# Reading the interface between a minibinder and a ThiamineS protein

The target is a ThiamineS protein from Desulfurococcus, or possibly one domain of it. Its binding site is a face of β-strands and adjoining loops, where aromatic and aliphatic side chains lie beside charged ones. The binder is a helical miniprotein of 76 residues.

Target sequence: MRIIVKAYSIFSDFIGGEVEISLDRDITVGELLEYLRGSYGMPQEPKPVVLVNGEITGLDRVLRNGDIVYIAPPFSGG

Starting binder: PSAREREGQSLLLQIWQELIRIDTILRRPGMTEGEARQVRRGFRRADRLFRRAEEEVPESGLRELREVLREVERLQ

Predicted starting complex, target first:
């Protein structure tokens, strides 16, 4: 499985903006975020908004070959 | 959160969704004319929403979004 991860704001610095990830099995969005934390040091606070192929998704979404995962900053005003 | 704060959050969400949908289309080779029209419409909507957001959201909340908007503009 190969996916593209594109990150914005503070998340971008950890992966150089965009990275292609190759895996030997399908994983969920939650598993991807943990992989990014372990492999790239990407924080999960503030909690990112995750979009897959342009649609907001939850942690249980199973990723497939060719998916583009976007990691966007949280939309809280504050 | 106040109604104003919720409106600002809603605007930011809408802009991000439009720009990311456009990015997904632009990454595919061989964009159709229908897809090209969708990109142009989506960008105009995102740009309009961003101009509204400039009136309601502090610049610190808009900087990254402005950069993404400019990037998408160059690609269409």
């Amino acid at each position: 499985m190969r996916i593209i991860v594109k990150a914005y704001s503070i998340f971008s610095d950890f992966i150089g903006g965009e990275v292609e990830i190759s895996l030997d099995r399908d994983i969920t969005v939650g598993e991807l975020l943990e992989y990014l934390r372990g492999s790239y040091g990407m924080p999960q606070e503030p909690k990112p908004v995750v979009l897959v192929n342009g649609e907001i998704t939850g942690l249980d979404r199973v990723l497939r070959n060719g998916d583009i995962v976007y990691i966007a900053p949280p939309f809280s005003g504050g | 959160p106040s109604a104003r704060e919720r409106e600002g959050q809603s605007l930011l969400l809408q802009i991000w969704q439009e720009l990311i949908r456009i990015d997904t289309i632009l990454r595919r080779p061989g964009m159709t004319e229908g897809e090209a029209r969708q990109v142009r419409r989506g960008f105009r909507r995102a740009d309009r929403l961003f101009r509204r957001a400039e009136e309601e959201v502090p610049e610190s909340g808009l900087r990254e979004l402005r950069e993404v908007l400019r990037e998408v503009e160059r690609l269409q």

Nothing here is tested at the bench: the structures and all effects on binding are a model's predictions. Each round makes one substitution in the parent sequence, meaning the best design so far, and only an improvement is carried forward.

## The aromatic patch and its charged edge

Problem 1: Binder Val68, on helix 3, rests against target Tyr8. What does V68Y do?

Solution: It is predicted to be damaging. The binder no longer has a reliable modelled placement, so we can only infer that a rigid ring fits poorly where valine sits.

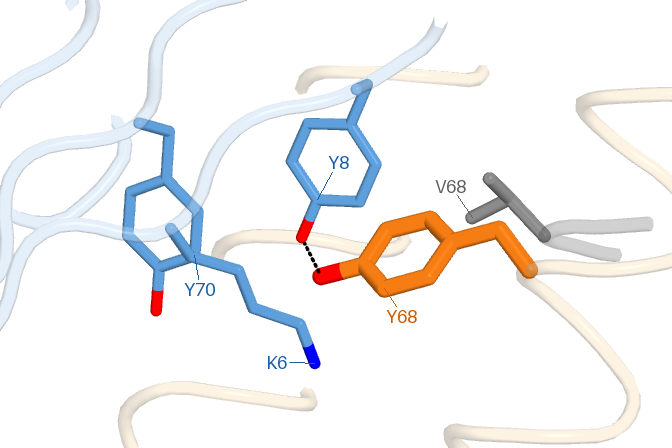
V68Y beside target Lys6, Tyr8 and Tyr70, with the old side chain gray, the new one orange and target residues blue. These views use one predicted model apiece and draw its polar contacts as dashes; the text goes by what most predictions agree on, which may be fewer bonds.

Problem 2: On helix 1, Leu13 touches target Ile56 and Phe75. How does L13F fare?

Solution: This is a predicted loss, and the arrangement of the complex becomes uncertain. Both side chains are hydrophobic, so leucine's smaller, branched shape probably matters.

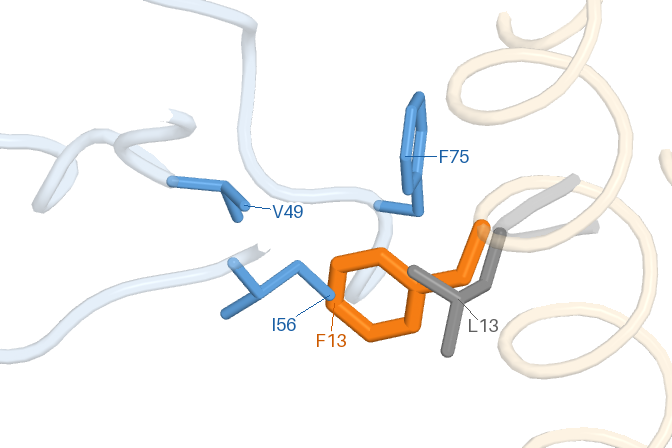
L13F with target Val49, Ile56 and Phe75.

Problem 3: What happens when V68S puts a small polar group beside target Tyr8?

Solution: The substitution is predicted to be damaging. No dependable binding geometry emerges, perhaps because serine offers the ring less nonpolar surface than valine does.

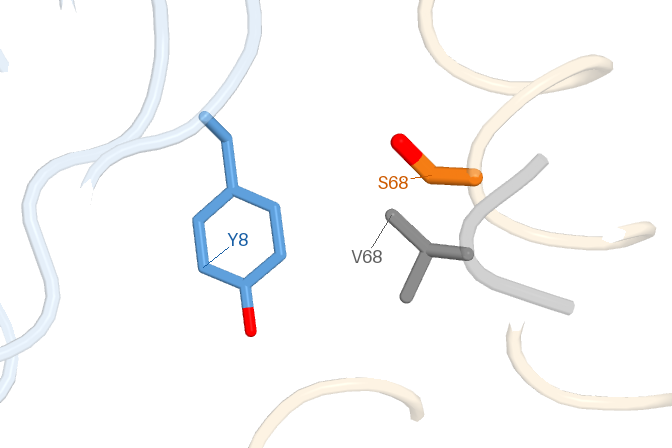
V68S beside target Tyr8.

Problem 4: Arg27 on helix 1 forms a salt bridge with target Glu18, leans on target Ile68 and lies near the like charge of target Lys6. What follows from R27Y?

Solution: A predicted loss follows, with no clear placement for the binder. The salt bridge may be worth more than relief from the neighbouring positive charge.

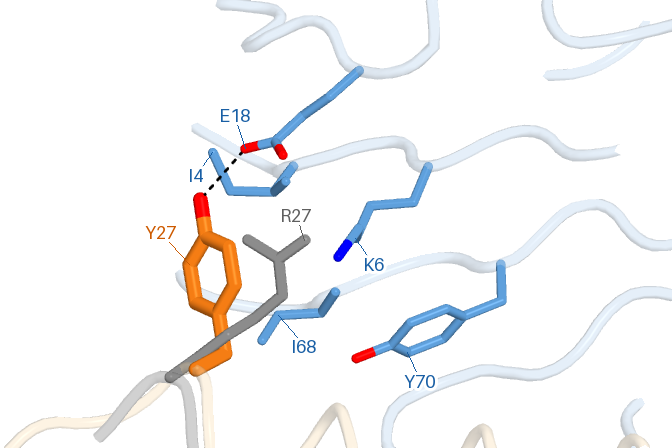
R27Y with target Ile4, Lys6, Glu18, Ile68 and Tyr70.

## In and around helices 2 and 3

Problem 5: Glu71 on helix 3 makes no lasting contact with the target. What does E71R do?

Solution: It is predicted to be strongly damaging. The complex is too uncertain to interpret, though arginine might repel nearby target Lys6.

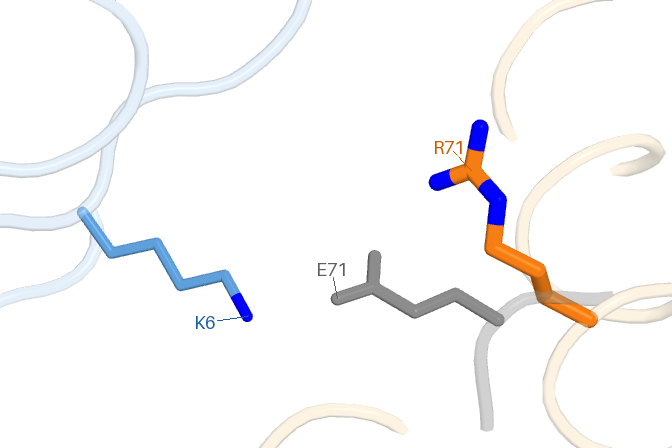
E71R near target Lys6.

Problem 6: Glu56 on helix 2 also lacks a consistent partner on the target. How does E56F fare?

Solution: It gives a large predicted gain and enters the parent sequence. Phenylalanine finds no regular partner either, so direct contacts do not explain the result. An effect on the binder's own fold is possible.

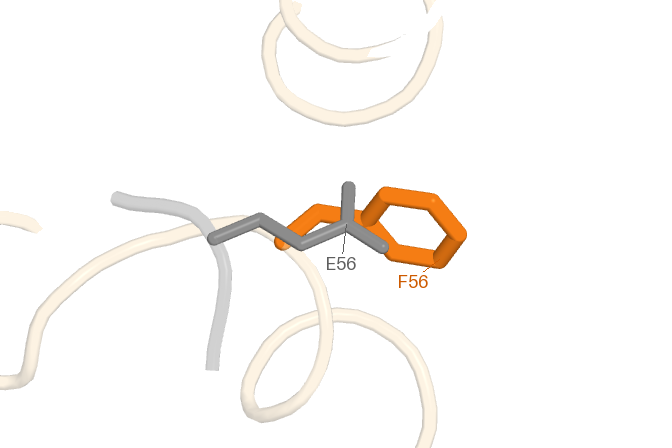
E56F, with no target residue close enough to be drawn.

Problem 7: What does V68M, with its longer, flexible side chain, do beside target Tyr8?

Solution: It is predicted to be damaging. Methionine still touches that ring, while binder Trp16 exchanges target Pro73 for Leu51. The extra length may be awkward among the present neighbours.

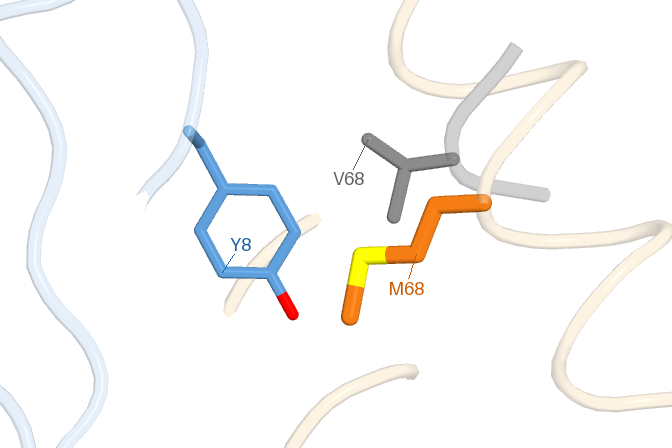
V68M beside target Tyr8.

Problem 8: Over on helix 1, Trp16 lies against target Tyr8, Ala72 and Pro73. What is the effect of W16V?

Solution: The predicted loss is large, and the binder has no trustworthy position on the target. Valine presumably cannot cover the broad surface that the indole ring spans.

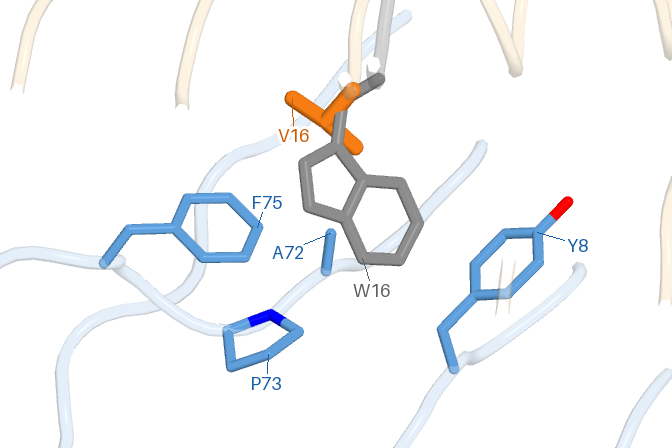
W16V with target Tyr8, Ala72, Pro73 and Phe75.

Problem 9: In the current parent sequence, Glu71 forms a salt bridge with target Lys6. What does E71G do?

Solution: It is predicted to be damaging. Glycine loses the bridge and may loosen the helix. Together with E71R, this suggests a preference for negative charge here, with reversal costing more than removal.

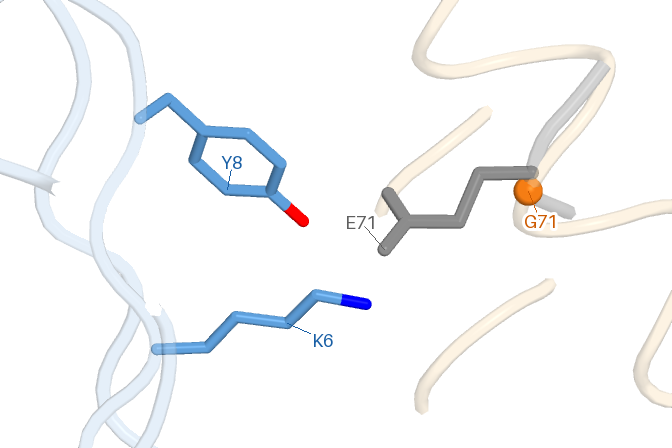
E71G with target Lys6 and Tyr8.

Problem 10: Binder Leu75, at the end of helix 3, has no persistent target contact. How does L75M fare?

Solution: It is predicted to be advantageous and is carried forward. Methionine also makes no lasting contact, so the interface offers no evident explanation.

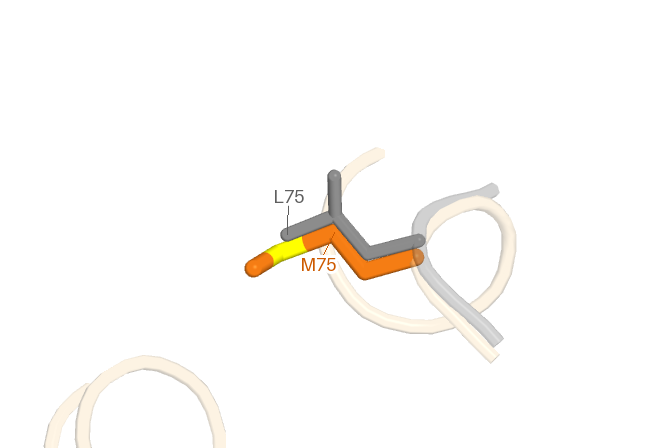
L75M, with no target residue near enough to show.

Problem 11: Glu64 on helix 3 touches target Ser9 and hydrogen-bonds to its backbone. What follows from E64S?

Solution: The result is a large predicted loss. Both interactions vanish, probably because serine is too short to reach the loop. Binder Leu12 picks up target Phe75, while binder Arg21 slips off target Gly54.

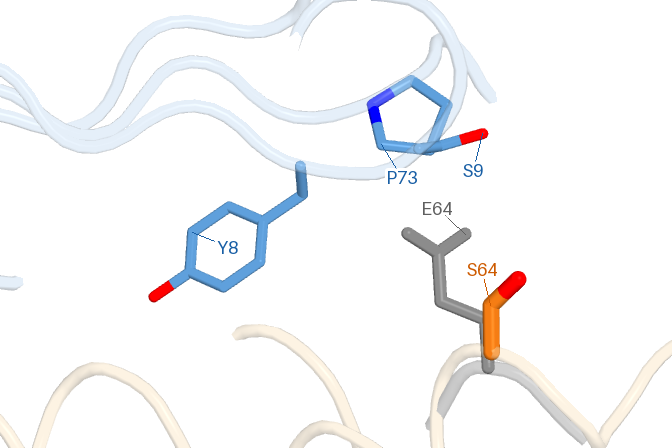
E64S with target Tyr8, Ser9 and Pro73.

## Helix 1 across the strands

Problem 12: Binder Ile20 sits against target Tyr8, Leu51 and Tyr70. What does I20A do?

Solution: It brings a predicted gain and joins the parent sequence. Alanine touches only Tyr70, but its backbone now hydrogen-bonds to that residue. Binder Gln17 reaches target Leu51, although binder Thr24 loses a hydrogen bond to the backbone of target Gly54. A smaller side chain may let the helix settle closer to the strands.

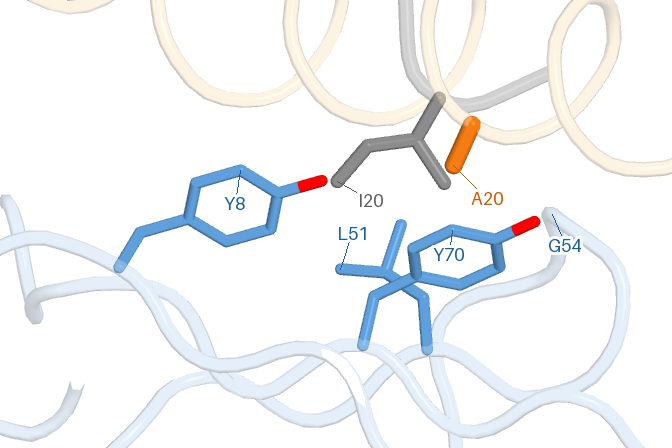
I20A with target Tyr8, Leu51, Gly54 and Tyr70.

Problem 13: What happens when R27E reverses the binder's charge near target Lys6 and Glu18?

Solution: It is predicted to be severely damaging. Glutamate forms a salt bridge with Lys6, but the bridge to Glu18 disappears. Binder Glu71 also loses its bridge to Lys6, and binder Ala20 its hydrogen bond to target Tyr70. The new acid may simply compete for a lysine that already has partners.

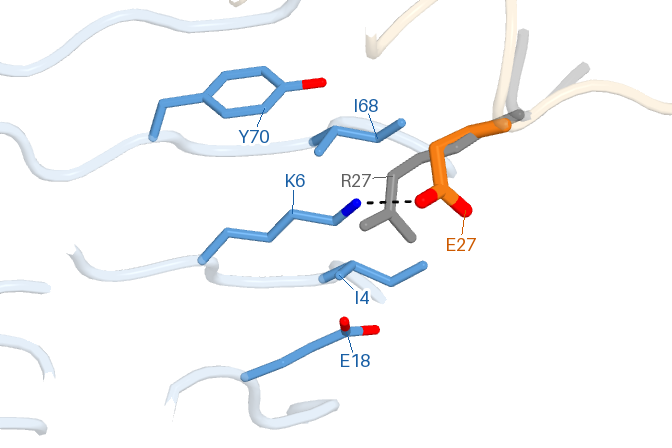
R27E with target Ile4, Lys6, Glu18, Ile68 and Tyr70.

Problem 14: Binder Arg21 lies over target Gly54 and pairs with target Glu55. How does R21K fare?

Solution: It produces a large predicted loss. Lysine stays against Gly54 but drops the salt bridge. Hydrogen bonds from binder Ala20 and Thr24 to target Tyr70 also go, as does binder Glu71's bridge to target Lys6. Charge alone seems insufficient, and arginine's reach and broad guanidinium group may help position the helix.

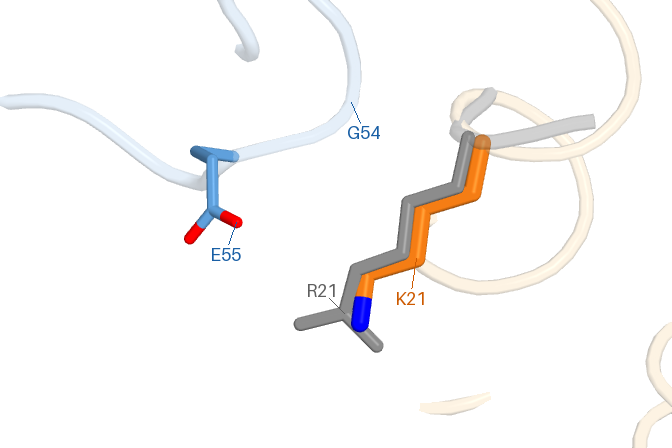
R21K with target Gly54 and Glu55.

## Around the target's tyrosines

Problem 15: The parent sequence now carries Ala20 and Met75. What does V68M do in this setting?

Solution: Here it is predicted to be advantageous, and it is kept. Methionine reaches target Tyr70 as well as Tyr8, and binder Trp16 gains target Val49, Leu51 and Tyr70 while leaving Pro73. Why the difference from round 7? Trimming binder Ile20 plausibly frees room beside the tyrosines, though no variant separates that change from L75M.

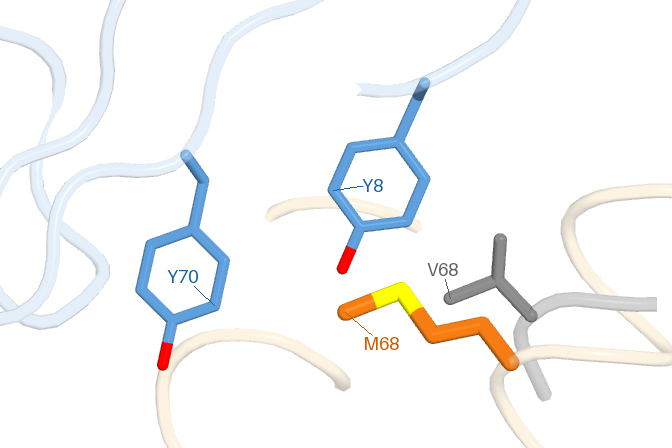
V68M with target Tyr8 and Tyr70.

Problem 16: Binder Glu64 now touches target Tyr8 as well as Ser9. What is the effect of E64W?

Solution: It is predicted to be tolerated, with essentially no change, so glutamate stays. Tryptophan gives up the hydrogen bond to the Ser9 backbone but keeps both neighbours and adds target Ala72 and Phe75. Wider packing may compensate in a way that serine cannot.

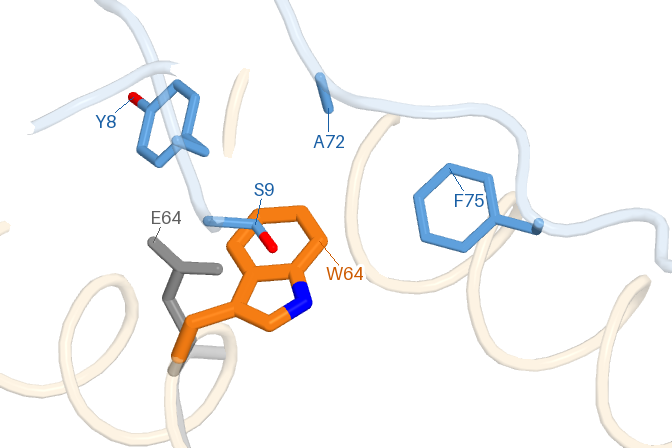
E64W with target Tyr8, Ser9, Ala72 and Phe75.

Problem 17: Asp23 on helix 1 forms a salt bridge with target Lys6 and a hydrogen bond with target Tyr70. What does D23I do?

Solution: The predicted effect is neutral, and the parent sequence stands. Isoleucine rests against both residues without the polar bonds, and binder Met68 loses touch with Tyr70. Nonpolar contact appears to be a roughly even trade.

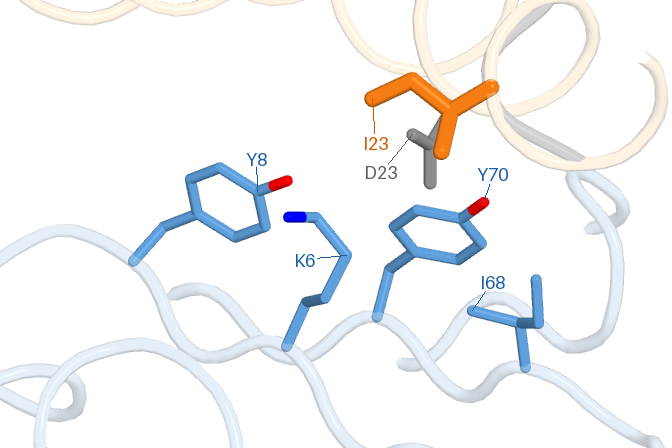
D23I with target Lys6, Tyr8, Ile68 and Tyr70.

Problem 18: Next along helix 1, Thr24 touches target Asn53 and hydrogen-bonds to target Tyr70 through both side chain and backbone. How does T24L fare?

Solution: It is a predicted loss. Leucine keeps Asn53 and reaches target Ile68, but the hydrogen bonds disappear. Binder Arg21 and Met68 come away from target Gly54 and Tyr70 respectively. New contacts from binder Val57 and Leu65 to target Gly77 and Phe75 apparently do not make up the difference.

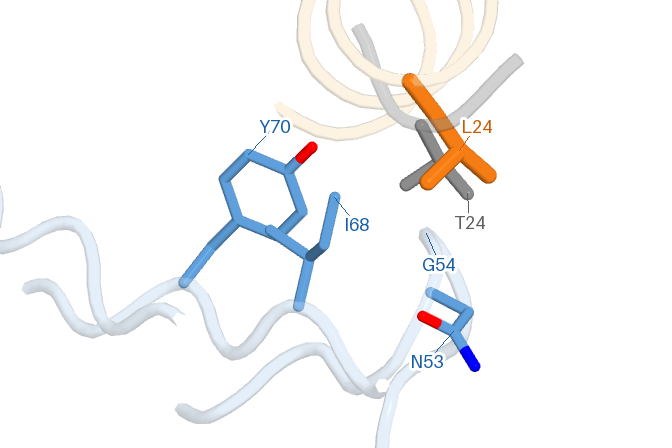
T24L with target Asn53, Gly54, Ile68 and Tyr70.

## The interface as a whole

The best design carries I20A, E56F, V68M and L75M, and shows a large predicted gain over the start.

Its sequence: PSAREREGQSLLLQIWQELARIDTILRRPGMTEGEARQVRRGFRRADRLFRRAEEFVPESGLRELREMLREVERMQ

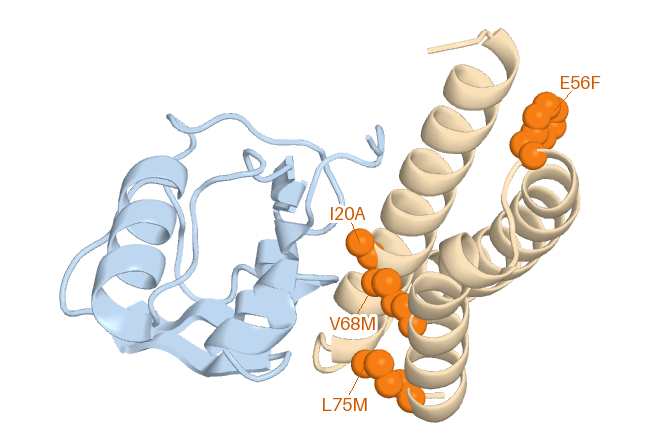
The final complex, with the target pale blue, the binder pale orange and side chains that differ from the start as orange spheres.

What does this target want? At the centre, the predictions favor a broad aromatic at binder position 16, where tryptophan covers the target surface around Tyr8, Val49, Leu51, Tyr70 and Phe75. They favor leucine at binder position 13, a small residue at 20 and, in that setting, methionine at 68.

Around this core, they favor binder Thr24 for hydrogen bonding to target Tyr70, and binder Arg21, Arg27 and Glu71 for pairing with target Glu55, Glu18 and Lys6 respectively. Binder position 64 seems to need enough reach to meet target Ser9, whether from glutamate or tryptophan, while position 23 accepts aspartate or isoleucine. Binder Phe56 and Met75 are favored for reasons the contacts leave open.

The predictions argue against shrinking binder position 16 or 64, putting the tested aromatic rings at 13, 27 or 68, and reversing the charge at 27 or 71. They also disfavor lysine at 21, leucine at 24, serine at 68 and glycine at 71.